# Designing a miniprotein binder for bleomycin resistance protein

The target is bleomycin resistance protein from Pseudomonadota.

Target sequence: MSTTEQATATVESASFDSAIPILRMFDERKAREFYLDFLGFSVEFEHRFEADLPLYLGISRNGLHLHLSEHHGDACPGAAVFIPTRNIEQLRDELIGKQYGYARPDIVQQGWGKVLEVCDPFGNRIRFCES

Starting binder: GISAEEFLRRLREPLRRSSVYLKAKYGIDPDTNEPLNRLLERVKDLFDAGLGEEEFRRRTEREFEEFRRRHLNDGTLAEEMPIVALRIHRRYGN

All structures and binding effects described here are computed predictions, not laboratory measurements.

## The target's loop from R48 to P54 and its neighbors

Q: Binder R17, in helix 1, hydrogen-bonds to the backbone of target R48 and F49. Is R17→K beneficial, detrimental or neutral?

A: Neutral, by prediction. Lysine keeps the positive charge but finds no lasting partner, which suggests those hydrogen bonds contribute little. The parent sequence, meaning the best design so far and the basis for each comparison, stays unchanged.

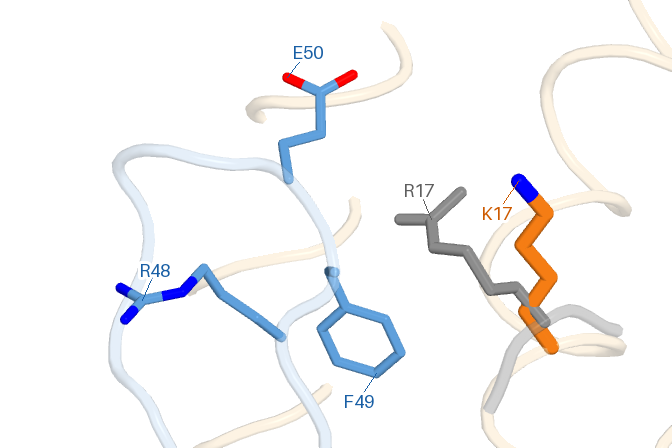
R17→K near target R48, F49 and E50, with the old side chain gray, the new one orange and target residues blue. Here and below, any dashes link polar atoms that lie close in one sampled model; a bond that most other predictions lack is treated as absent in the text.

Q: Binder V84, in helix 4, rests against target E50. Would V84→K make the binder better?

A: Probably not; it looks worse and is dropped. The model cannot place this variant reliably. Lysine beside glutamate sounds attractive, but the spot may suit a compact, nonpolar side chain better than a long, charged one.

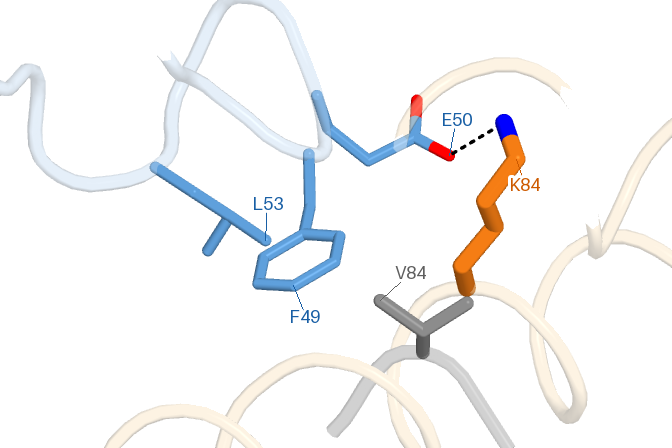
V84→K with target F49, E50 and L53.

Q: Binder P14, in helix 1, lies against target F49. Is binding stronger or weaker with P14→E?

A: Weaker, the model predicts, so proline stays. No dependable bound arrangement emerges. Proline's ring offers the aromatic side chain a nonpolar surface, which a charged glutamate probably replaces poorly.

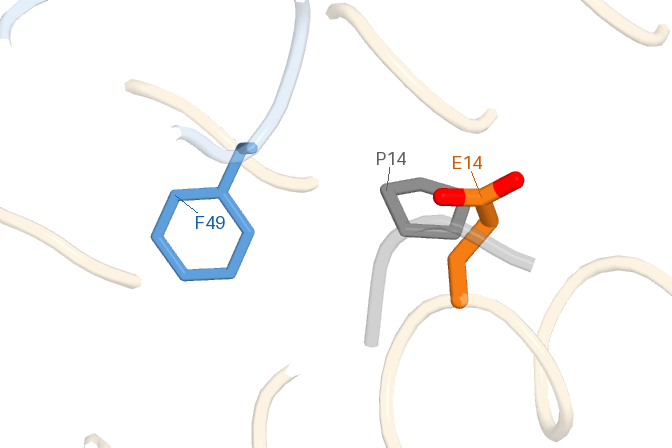
P14→E beside target F49.

Q: Binder E80, in helix 4, touches target F49, P54 and H71. Is E80→D harmful or helpful?

A: Neither, apparently, and the parent sequence stands. Aspartate touches target F49 and L53 and hydrogen-bonds to H71, while binder Y21 gains contact with F49. The shorter acid seems able to do much the same job.

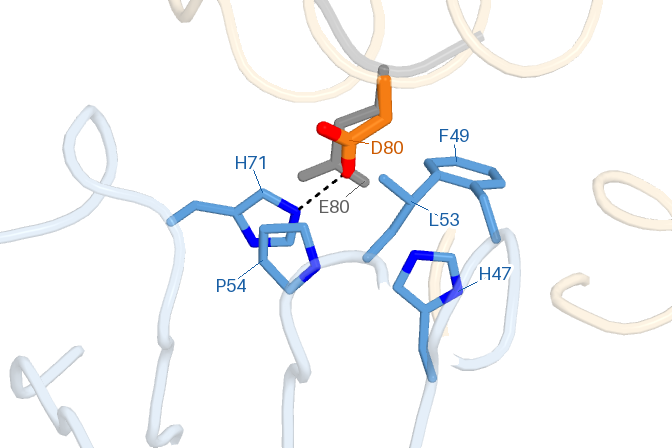
E80→D among target H47, F49, L53, P54 and H71.

Q: What would you expect E80→A to do to binding, given that it trims away most of the side chain lying against target F49, P54 and H71?

A: Probably weaken it greatly, so it is discarded. The variant's position on the target becomes uncertain. Alanine lacks both the reach and the carboxylate of the two acids, and either loss could matter.

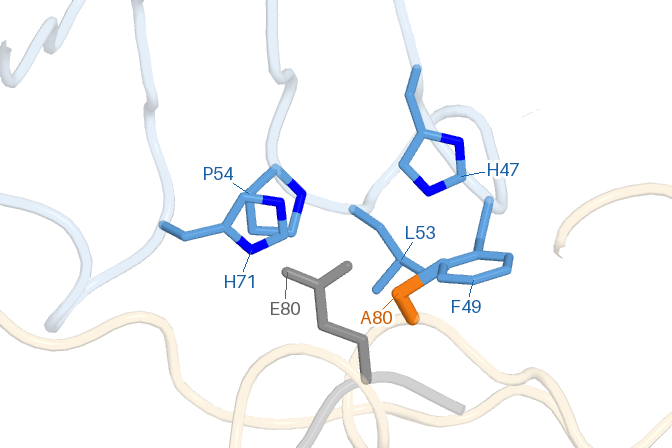
E80→A with target H47, F49, L53, P54 and H71.

Q: Binder S18, in helix 1, sits against target H47 and hydrogen-bonds to it. Which label fits S18→E: beneficial, detrimental or neutral?

A: Detrimental, in the prediction, and serine remains. The model finds no convincing complex. Glutamate can accept hydrogen bonds too, but it may be too long for the space serine occupies.

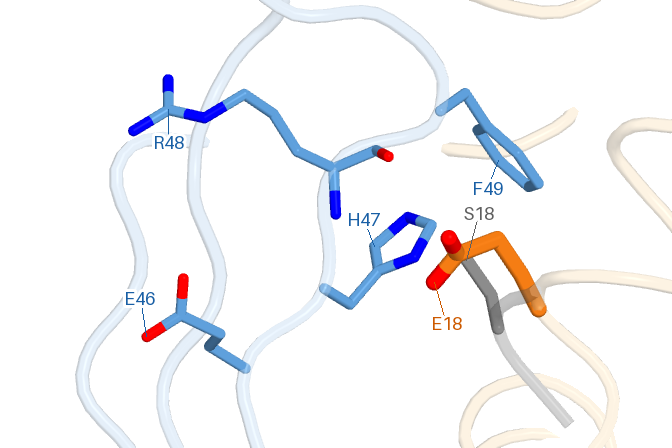
S18→E near target E46, H47, R48 and F49.

## Helix 4 and the target's acidic residues

Q: Binder L77, in helix 4, only grazes target F49. Would L77→P improve the binder?

A: Probably not; it looks worse and is set aside. How this variant docks is unclear. Proline lacks a backbone amide hydrogen and restricts backbone shape, so it may disturb a helix carrying several other contacts.

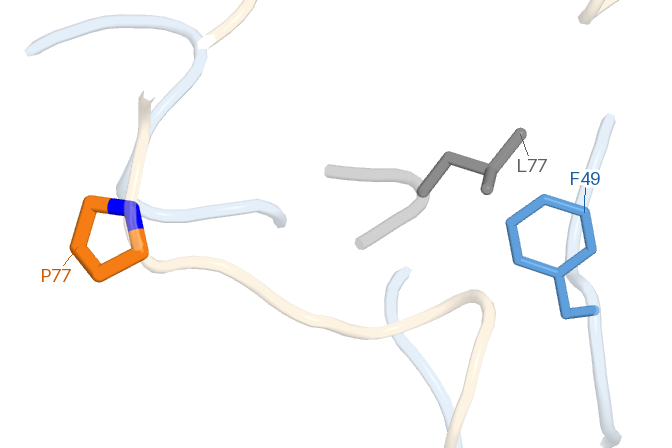
L77→P near target F49, with the variant laid onto the earlier design's pose.

Q: Binder R87, further along helix 4, forms salt bridges with target E50 and D52. Pick a word for the R87→K variant's binding: stronger or weaker?

A: Neither; it is predicted to be about equal, so arginine stays. Lysine keeps only the bridge to D52, and binder T76 loses a hydrogen bond to target D74. A positive charge here may matter more than bridging both acids.

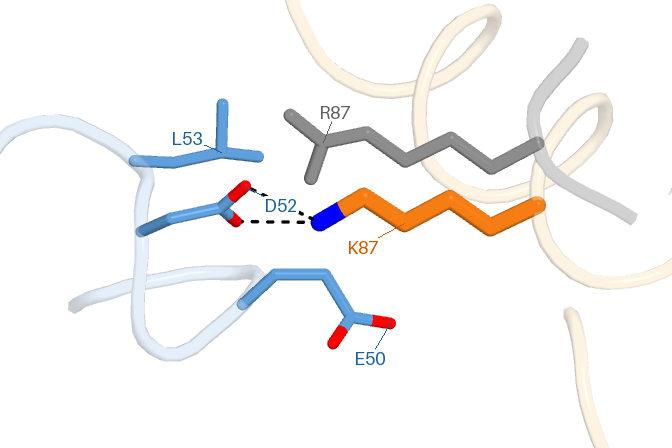
R87→K with target E50, D52 and L53.

Q: Binder T76, early in helix 4, touches target H71 and hydrogen-bonds to both H71 and target D74. Is T76→N harmful or helpful?

A: Helpful, apparently, and this variant becomes the parent sequence. Asparagine makes the same contacts, so they do not explain the predicted gain. Its amide can both donate and accept hydrogen bonds, which suits histidine and aspartate, but threonine's hydroxyl can do so too.

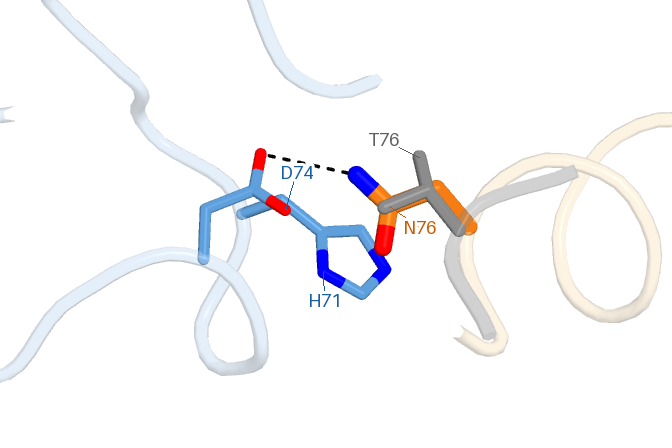
T76→N beside target H71 and D74.

## The target's strands and the residues around H71

Q: Return to binder S18 and its hydrogen bond with target H47. What do you expect S18→Q to do to binding, if anything?

A: Probably weaken it severely, so serine is kept. The model gives no trustworthy placement. Glutamine is about as long as glutamate but uncharged, so the two setbacks together point to size rather than charge as the difficulty.

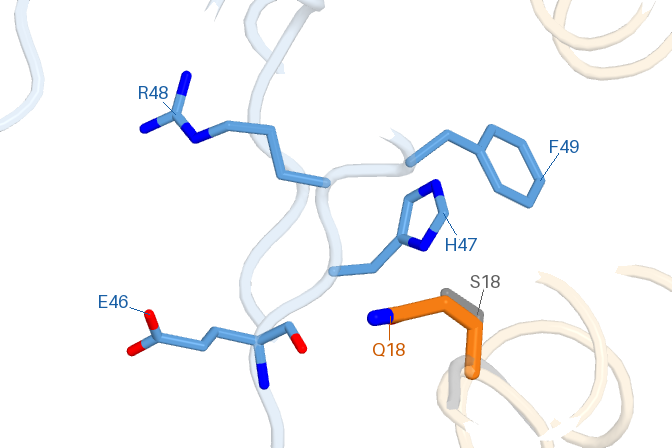
S18→Q near target E46, H47, R48 and F49.

Q: Binder A24, in helix 1, touches F45 on a target strand. Choose a label for A24→L: beneficial, detrimental or neutral.

A: Beneficial, the model predicts, and it joins T76→N in the parent sequence. Leucine keeps the contact with F45 and also reaches target H67. Elsewhere, binder I83 picks up target L53, while binder Y21 loses F45. The larger nonpolar side chain probably covers ring surfaces that alanine leaves exposed.

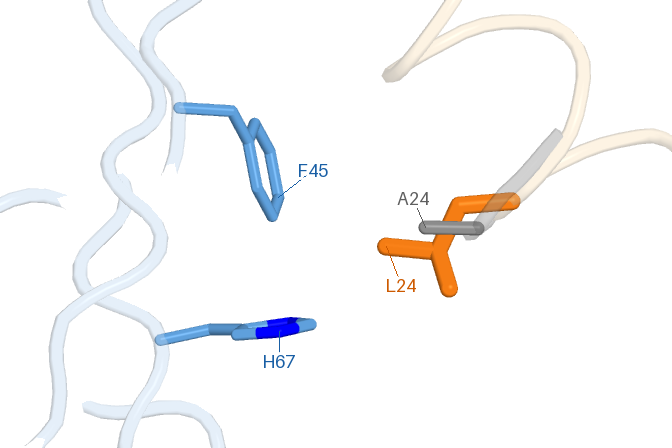
A24→L with target F45 and H67.

Q: In this parent sequence, binder E80 lies against target F49 and P54. Would E80→I make the binder better?

A: Probably not; it looks far worse and is rejected. No reliable docking is found. A greasy side chain might seem a match for those rings, yet isoleucine fares badly, like alanine, while aspartate is tolerated. That suggests nonpolar bulk cannot replace the carboxylate.

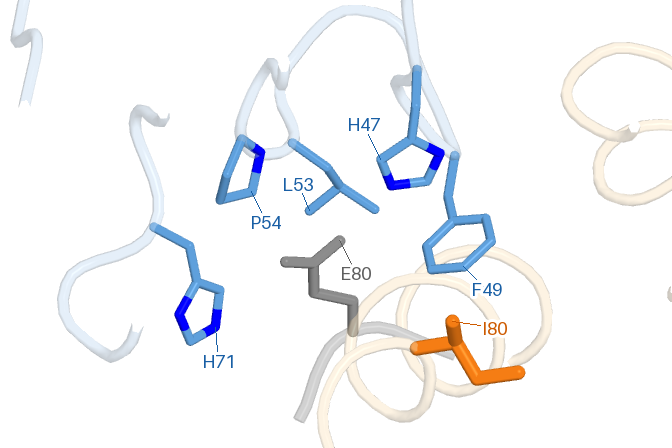
E80→I with target H47, F49, L53, P54 and H71, the variant laid onto the earlier design's pose.

Q: The binder's D74, in a loop, lies near the target's own D74, bringing two negative charges together. With D74→H in the binder, is binding stronger or weaker?

A: Weaker, by prediction, so aspartate stays. Histidine makes no lasting contact with the target. Binder N76 also loses its hydrogen bond to target D74, and binder L77 slips away from target F49. Perhaps the aspartate helps shape the loop leading into helix 4, and that outweighs any repulsion.

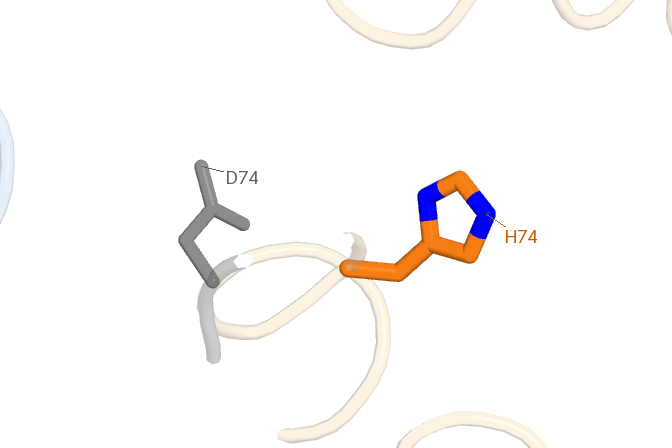
D74→H in the binder, with the old binder laid onto the new pose and no target residue close enough to draw.

## A binder loop and the target's surface from H47 to H71

Q: Binder G52 sits in a loop and has no steady contact with the target. Is G52→S harmful or helpful?

A: Neither, apparently, and it is not carried forward. Serine does not engage the target either, and the loop seems to accommodate its small side chain.

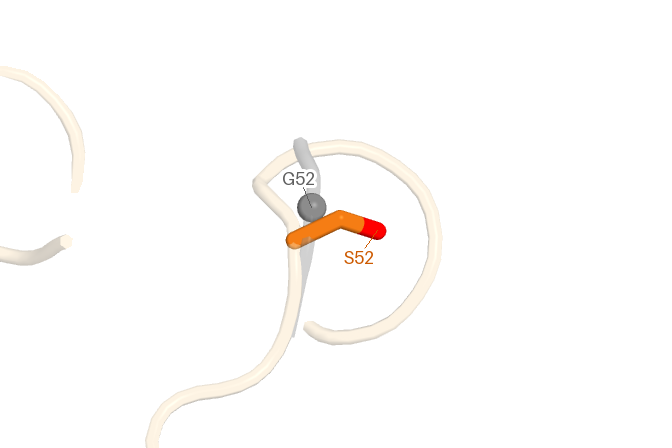
G52→S in the binder, with no target residue near enough to draw.

Q: Binder Y21, in helix 1, now leans on target H47 and Y56. What would you expect Y21→W to do to the strength of binding?

A: Probably strengthen it, and the mutation enters the parent sequence. Tryptophan keeps both contacts and adds target F49 and H71. There are losses: binder N76 gives up its hydrogen bond to target D74, binder E79 its hydrogen bond to target H72, and binder L77 its contact with F49. Fitting the broad indole among the target's rings seems to be worth more than these.

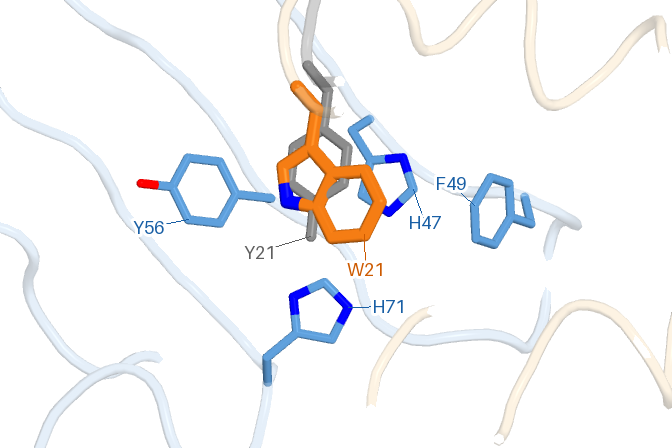
Y21→W among target H47, F49, Y56 and H71.

Q: Binder R87 still pairs with target E50 and D52. Is R87→W beneficial, detrimental or neutral?

A: Strongly detrimental, the model predicts, so arginine remains. Tryptophan rests against E50, but both salt bridges vanish. Since lysine is tolerated, the likely cause is the lost positive charge, though the added bulk may contribute.

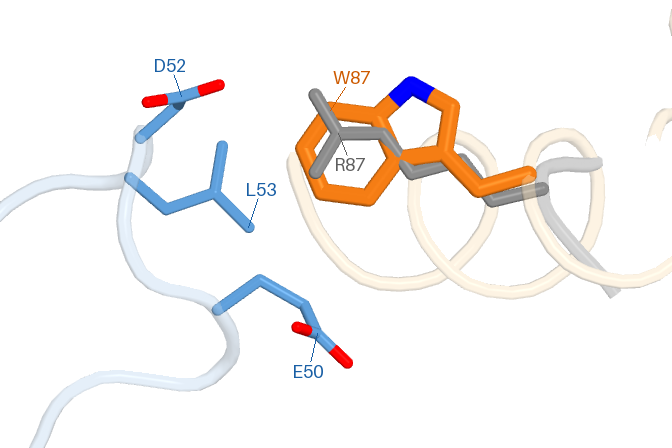
R87→W with target E50, D52 and L53.

Q: Binder E80 now touches target F49 and P54 and hydrogen-bonds to H71. Would E80→R improve the binder?

A: Probably not; it looks much worse, and glutamate stays. Arginine still touches F49 and P54 but loses the hydrogen bond. Binder W21 also loses contact with H71, although binder N76 regains its bond to target D74. Of the replacements tried here, only aspartate holds up, which suggests that the position calls for an acid near H71.

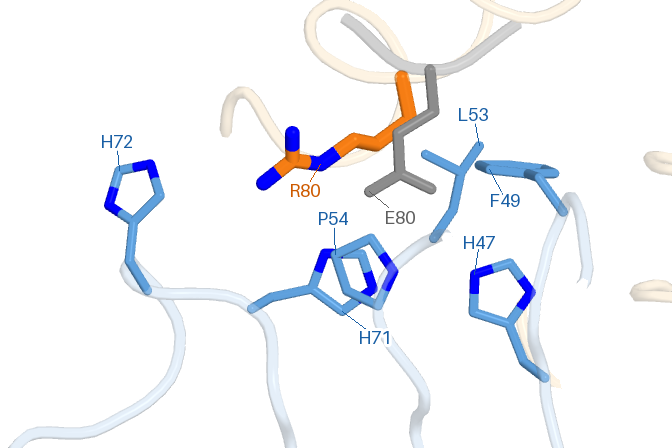
E80→R among target H47, F49, L53, P54, H71 and H72.

## What this target wants from a binder

The best design carries Y21→W + A24→L + T76→N. It is predicted to bind far better than the starting binder, and its interface is modelled with confidence.

Final binder: GISAEEFLRRLREPLRRSSVWLKLKYGIDPDTNEPLNRLLERVKDLFDAGLGEEEFRRRTEREFEEFRRRHLNDGNLAEEMPIVALRIHRRYGN

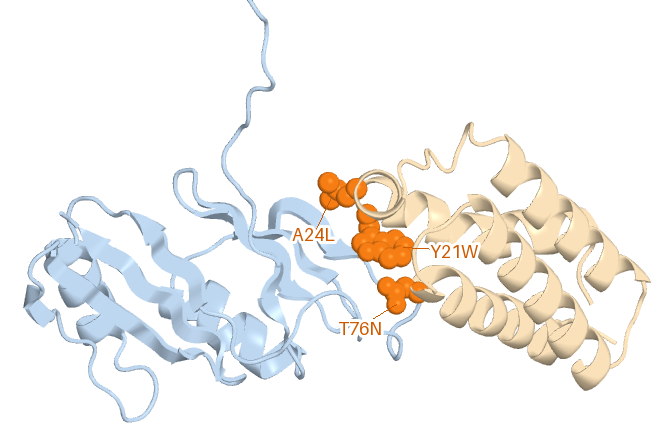
The final complex, with the target pale blue, the binder pale orange and the side chains that differ from the start as orange spheres.

The predictions favor a binder that covers the target's exposed rings. In helix 1, that means a large aromatic at position 21, against target H47, F49, Y56 and H71, and a nonpolar residue such as leucine at 24, against F45 and H67. Proline is preferred to glutamate at 14, beside target F49, and position 18 seems to need something as small as serine next to H47. Binder L15 and M81 also touch F49, V20 touches F45, and K25 pairs with target D74, but none of these is varied.

In helix 4, the predictions favor asparagine at 76 and an acid at 80, both by target H71, along with compact valine at 84 and a positive charge at 87, facing the acidic loop that holds E50 and D52.

They argue against long side chains at 18, proline at 77, nonpolar or positive residues at 80, lysine at 84 and tryptophan at 87. They also favor keeping the binder's D74 over histidine, despite the like charge nearby.